Student: The target is large ribosomal subunit protein uL24: MAAKIRKGDKVIVLSGRDKGRTGEVFEVRPDAGKALVRGINVVKRHQKQTQTQEGGIISKEAPIDLSNIAIVGKDGKPTRVGFKILADGKKVRVAKRSGAEIDG

The starting design is a 93-residue minibinder: GESRRFLRRARRFLRRARRYLRSVPPELSADMQQRFRLVASHFGVDDEEGEEDFEDLDEEELAYMRRIAENFMRDFRRFQRRIRREMRRRRRQ

Co-folded model of the target and the binder:
Amino acid sequence: MAAKIRKGDKVIVLSGRDKGRTGEVFEVRPDAGKALVRGINVVKRHQKQTQTQEGGIISKEAPIDLSNIAIVGKDGKPTRVGFKILADGKKVRVAKRSGAEIDG
Amino acid sequence: GESRRFLRRARRFLRRARRYLRSVPPELSADMQQRFRLVASHFGVDDEEGEEDFEDLDEEELAYMRRIAENFMRDFRRFQRRIRREMRRRRRQ
Repeated sequence: MAAKIRKGDKVIVLSGRDKGRTGEVFEVRPDAGKALVRGINVVKRHQKQTQTQEGGIISKEAPIDLSNIAIVGKDGKPTRVGFKILADGKKVRVAKRSGAEIDG
Repeated sequence: GESRRFLRRARRFLRRARRYLRSVPPELSADMQQRFRLVASHFGVDDEEGEEDFEDLDEEELAYMRRIAENFMRDFRRFQRRIRREMRRRRRQ
């Protein structure tokens, strides 16, 4: 499981038509190994007009496999995630390549 | 362990993939080159001065990295098959 990726993380897409694009994770589905990323893996559905809704083509994010995304570092490249224990004993996530904190 | 050994093999695969991509006409490989750069960056292969070590990864990160590598290797092998078919087609024309 890619347990390092959390809601709110900025990620970059590693494969598919959206590869190279970035977005914010707004939902993680750990049981399925998937996440929803704002503006990524958007699918279009035709929605019929109803009395309360104007019909037409709607867009929404479809789930994307966690193995197709990675935390993006400050350099805009995919990075691995590690942990660092701060002087006060607090554990924070860091980008492995740079050592930079992700959570702060 | 087995996962770290796999990731080292995956890194070697990525280095071979880089060499292969240099030999493919750019118009046929642009999409795979972008894919390669993203994965290679994650594995530290695009940085020739440093070689990242997988010894400090926990088991969850190892499994995650393994899935990324497996997905790329599968896609790259499909790409290679497609390129071989295309190059055969071009020679017959």

Where do they meet?

Tutor: The binder's second helix lies against target L14, K19 and P78, its third helix meets the region around target S67, and the acidic loop between them faces target lysines and arginines. All structures and outcomes here are computed predictions, with no binding measured. Residues belong to the binder unless marked as the target's, and each round starts from the best design so far, the parent sequence.

Student: What do L57D and E61D do to affinity?

Tutor: They raise predicted affinity, and both enter the parent sequence. Loop residue L57 only grazes target R80, and D57 has no steady partner. In helix 3, position 61 trades glancing contact with target K4 and V81 for packing against target A2. E52 loses its salt bridge to target R80, and R11 comes near that like charge. Extra negative charge may suit this basic surface, but the contacts offer no clear explanation.

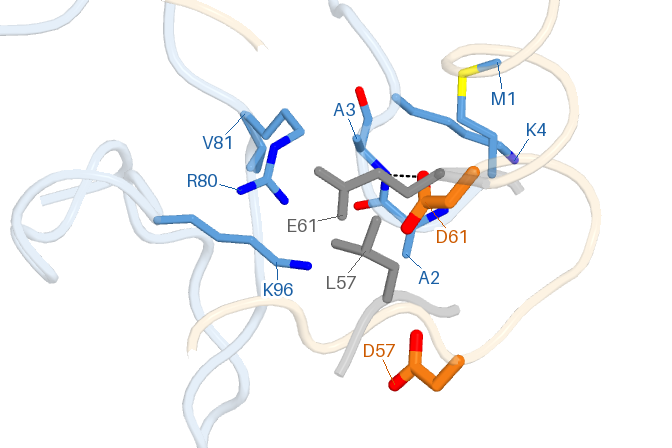
L57D and E61D, with old side chains gray, new ones orange, and target residues including A2, K4 and R80 blue. Here and below, any dashes link polar atoms that lie close in one sampled model; the text goes by what most predictions agree on, which may be fewer bonds.

Student: If E60L and Y64G were the only differences, would binding stay the same?

Tutor: No, it is predicted to fall sharply, with no reliable placement of the binder. In the parent sequence, both helix 3 residues touch target M1, while Y64 also rests on target L66 and S67 and hydrogen-bonds to the target's I69 backbone. Glycine removes that ring and may loosen the helix, though either mutation could contribute.

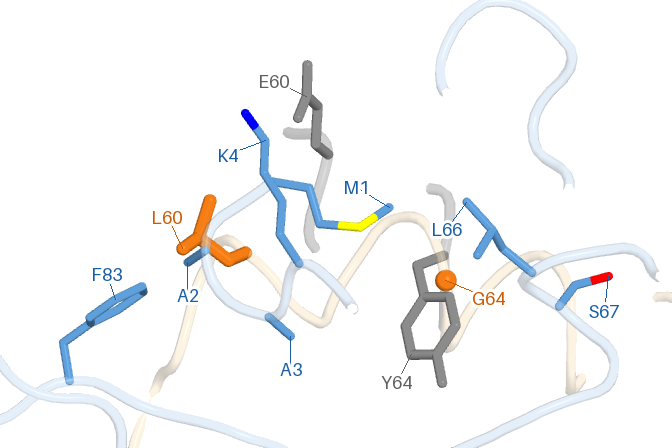
E60L and Y64G laid onto the earlier pose, beside target M1, L66 and S67.

Student: Where does Y64F stand relative to the parent sequence?

Tutor: Far behind in predicted binding, without a dependable pose. Phenylalanine keeps the ring but lacks the hydroxyl, suggesting that the hydrogen bond to the target's I69 backbone matters greatly.

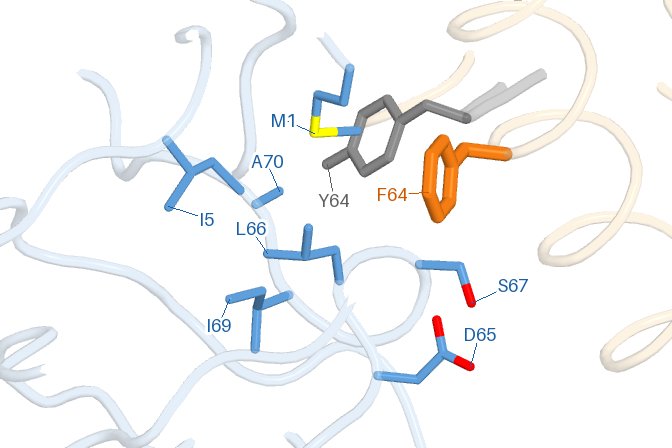
Y64F near target L66, S67 and I69.

Student: Should I expect D31Y with R35N to leave binding intact?

Tutor: Expect a large loss, with no convincing complex. In helix 2, D31 forms a salt bridge with target K19, while R35 lies along target S15 and K19 and hydrogen-bonds to the target's L14 backbone. Tyrosine removes the acid and asparagine shortens the reach; either could be responsible.

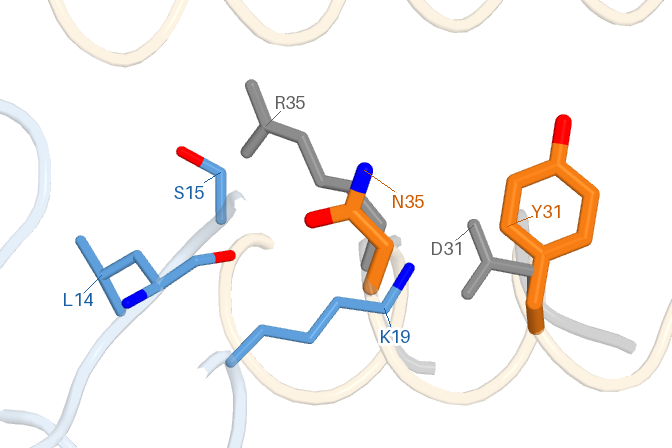
D31Y and R35N with target L14, S15 and K19.

Student: What does R67P do to affinity?

Tutor: It greatly reduces predicted affinity and leaves the pose uncertain. R67 pairs with target D65 and leans on target S67. Proline cannot make that salt bridge and, lacking a backbone amide hydrogen, probably disrupts helix 3.

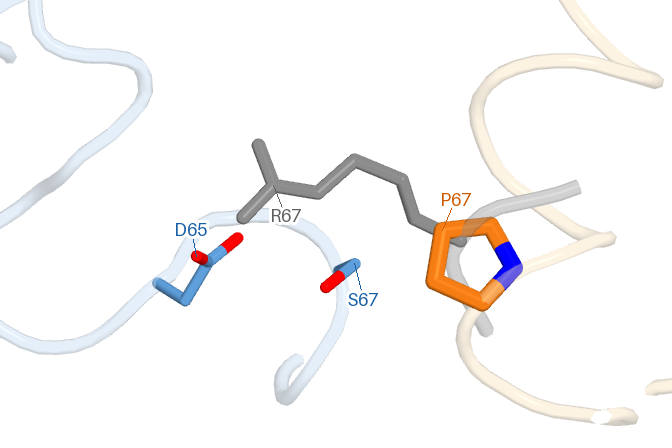
R67P beside target D65 and S67.

Student: With only R35Q and F54P changed, would binding remain the same?

Tutor: Yes, roughly, in the prediction, so neither is kept. Q35 still lies against target S15 and K19 but loses the backbone hydrogen bond. P54, like F54, only skims target R80. Loop salt bridges rearrange, perhaps compensating: D56 releases target K96, D57 engages target R80 and K96, and D58 reaches target K4.

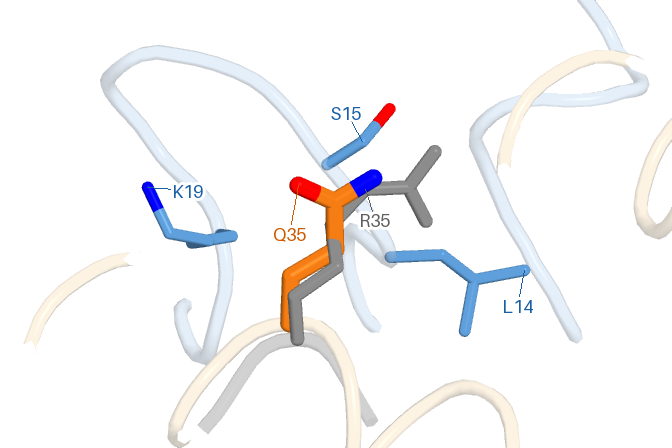
R35Q with target L14, S15 and K19.

Student: Where does S41A with M65Y stand?

Tutor: Ahead in modelled binding, and both are carried forward. A41 loses serine's side-chain hydrogen bond to target R97, keeps the backbone one, and packs against target K77 instead of P78. Y65 retains methionine's contact with target R80 and adds a hydrogen bond to the target's V81 backbone. D46 gains salt bridges to target K77 and R97. Alanine may also steady helix 2, but this round cannot divide the credit.

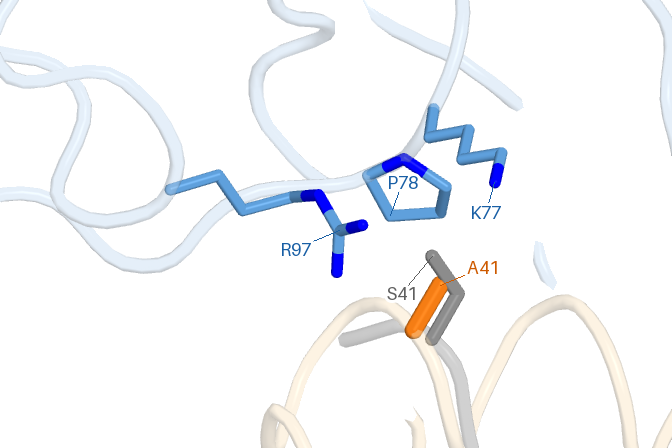
S41A near target K77, P78 and R97.

Student: Should I expect F43W and D58M to change binding?

Tutor: Expect it to stay about level, so the parent sequence stands. Both positions start with only faint contacts. W43 makes a backbone hydrogen bond to target R80 and M58 settles against that arginine, but Y65 loses its bond to target V81. These changes may cancel.

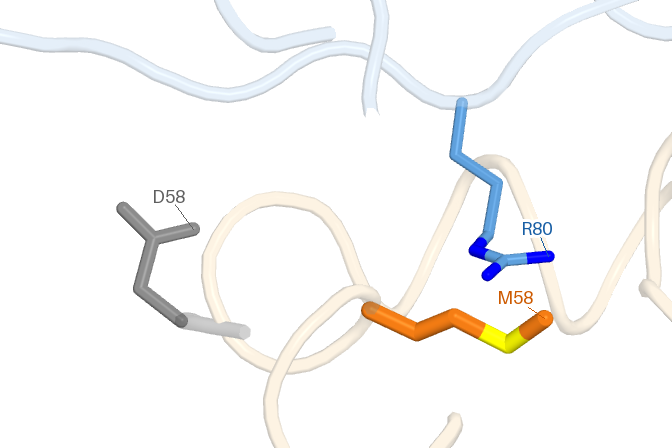
D58M beside target R80, with the old binder laid onto the new pose.

Student: What does R35L do to affinity?

Tutor: It lowers predicted affinity a great deal. Leucine keeps the packing against target S15 and K19 but cannot hydrogen-bond to the target's L14 backbone. Yet glutamine, alongside F54P, loses that bond without a net penalty, so the bond alone is an incomplete explanation. This spot may prefer a long polar side chain.

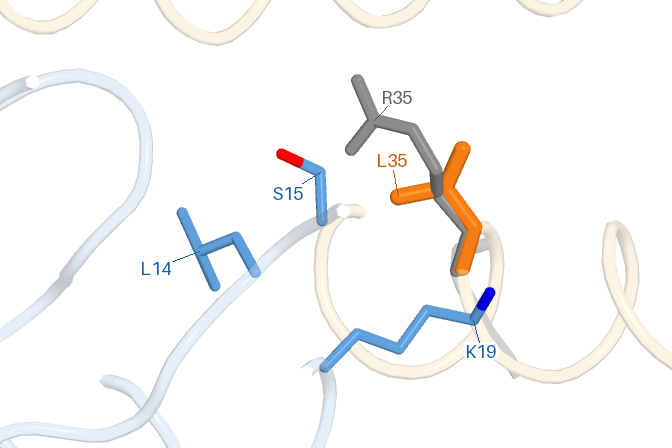
R35L with target L14, S15 and K19.

Student: If F43W and D57K were the only differences, would binding hold?

Tutor: No, computed binding drops steeply. Position 43 only brushes target R80 with either ring. K57 gains a hydrogen bond to the target's V81 backbone but puts positive charge beside target K96, which D57 lightly touches. Q34 also loses its hydrogen bond to target K19, and L38 its contact with target G20. Since F43W is tolerated alongside D58M, the charge reversal is the likelier cause.

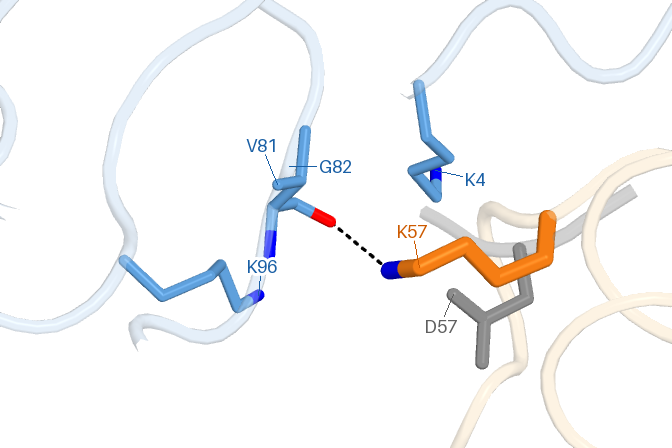
D57K near target K4, V81 and K96.

Student: How does E60R with N71D compare with the parent sequence?

Tutor: It falls behind in predicted binding. N71, in helix 3, hydrogen-bonds to target S67, whereas D71 hardly meets target S67 and N68. Position 60 shifts from grazing target K4 to grazing target M1. The lost bond could matter, as could positive charge near the target's basic N-terminal stretch.

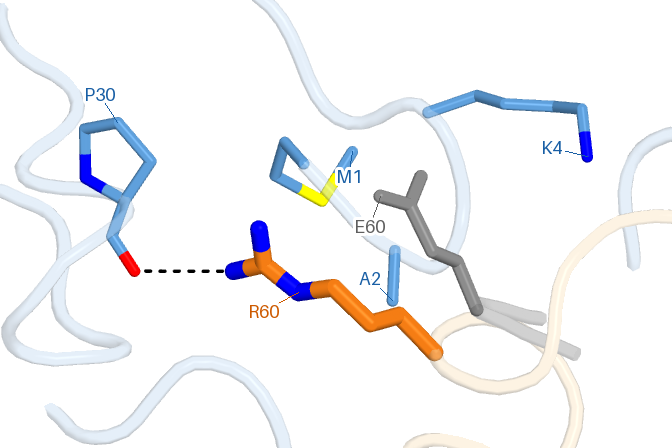
E60R near target M1, A2 and K4.

Student: Should I expect H42V to leave binding intact?

Tutor: Yes, about intact by prediction, though it is not kept. H42, in helix 2, covers target P78, T79 and R80, while the smaller valine reaches only the arginine. Histidine's wider contact apparently brings little net benefit.

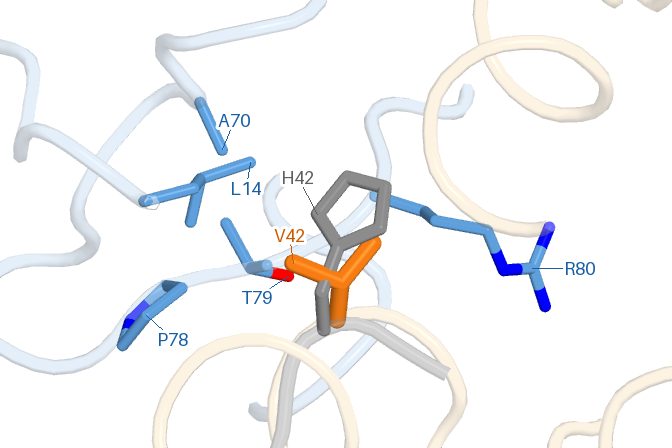
H42V with target P78, T79 and R80.

Student: What does D47G do to affinity?

Tutor: It leaves predicted affinity about the same, and the parent sequence stays. The loop loses a salt bridge to target R97, and glycine makes no lasting contact. That bridge may be dispensable because D46 also pairs with this arginine in the parent sequence.

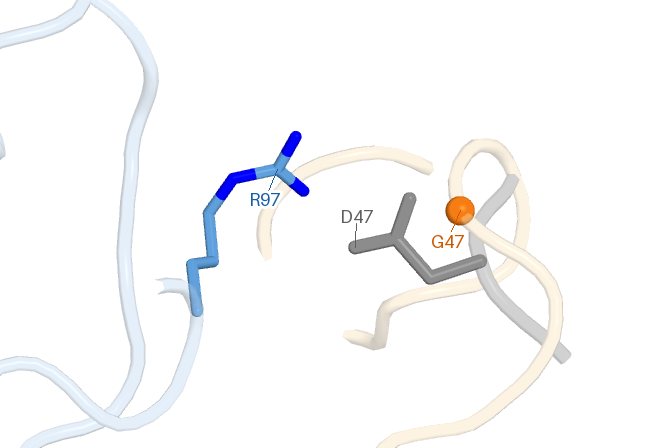
D47G beside target R97.

Student: Would binding stay the same with just L38R and Y65V?

Tutor: No, modelled binding falls heavily, and no trustworthy pose emerges. L38 nestles among target I12, L14, K19, G20 and P78, a largely nonpolar patch where arginine would probably bury a charge beside a lysine. Valine also removes the ring lying on target R80, so the blame cannot be assigned.

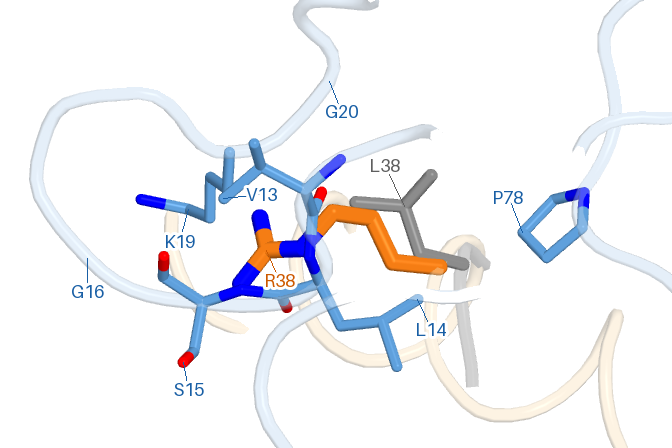
L38R laid onto the earlier pose, among target L14, K19, G20 and P78.

Student: Where does E60Y stand?

Tutor: Behind the parent sequence in predicted binding. Both side chains scarcely reach target K4, so contacts do not explain it. Losing longer-range charge attraction is one possibility.

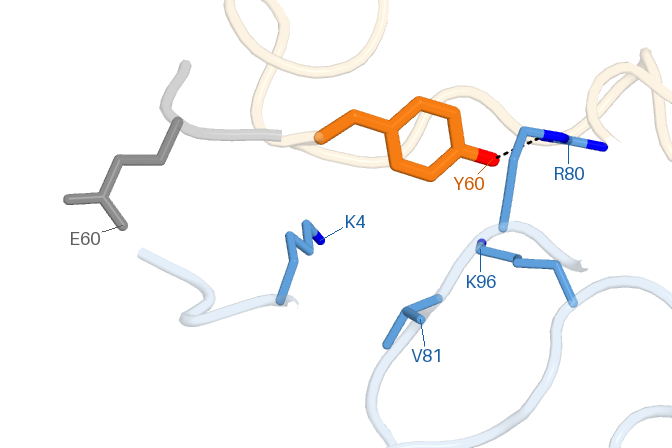
E60Y with target K4, R80 and K96, the old binder laid onto the new pose.

Student: Should I expect D56E and E60L to change binding?

Tutor: Yes, expect it to weaken greatly. E56 keeps the charge, but the salt bridge to target K96 dwindles to a slight touch, and L60 loses glutamate's marginal contact with target K4. Side-chain length at 56 and charge at 60 may both matter.

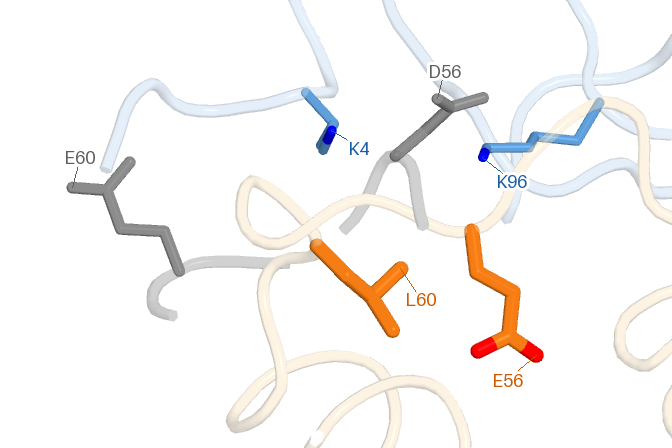
D56E and E60L with target K4 and K96, the old binder laid onto the new pose.

Student: What does H42F do to affinity?

Tutor: It raises predicted affinity and is kept. F42 preserves histidine's packing against target P78, T79 and R80, adds target A70, and makes a backbone hydrogen bond to target R80. E52 regains its bridge to that arginine and E60 closes on target K4, although Y65 loses its bond to target V81. A nonpolar ring plausibly fills this patch better than histidine or valine.

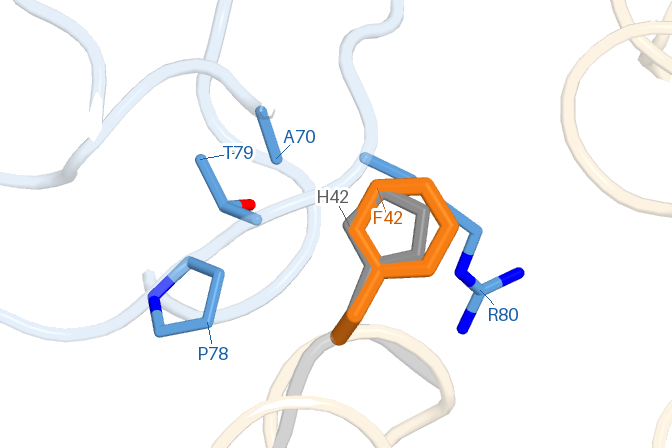
H42F with target A70, P78, T79 and R80.

Student: Which design is best overall?

Tutor: The one carrying S41A, H42F, L57D, E61D and M65Y. It is predicted to bind far better than the start, with a confidently modelled interface. Its sequence is: GESRRFLRRARRFLRRARRYLRSVPPELSADMQQRFRLVAAFFGVDDEEGEEDFEDDDEEDLAYYRRIAENFMRDFRRFQRRIRREMRRRRRQ

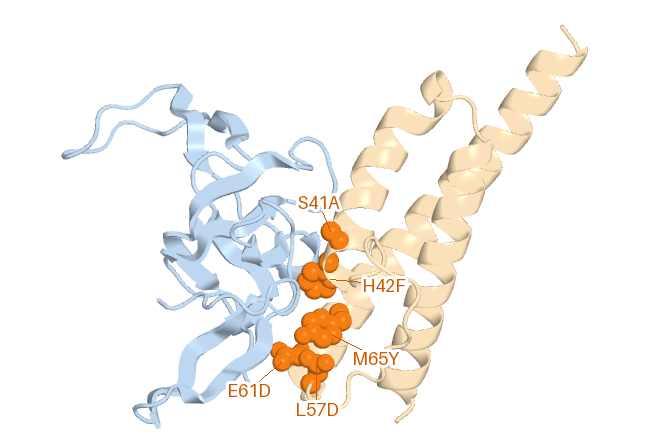
The final complex, target pale blue and binder pale orange, with side chains changed from the start as orange spheres.

Student: What does this target want from a binder?

Tutor: The predictions favor nonpolar L38 and F42 against the surface formed by target L14, A70 and P78, flanked by acidic D31 and a long polar residue at 35 near target K19. On helix 3 they favor Y64 with its hydroxyl, and probably R67 and N71 against target S67. A41 and Y65 are supported as a pair. Acids at 56, 57, 60 and 61 appear to suit the target's basic surface, though most of that evidence comes from paired mutations. The predictions argue against leucine at 35, proline at 67 and replacing E60 or Y64, and, less directly, against positive charge at 38 or 57.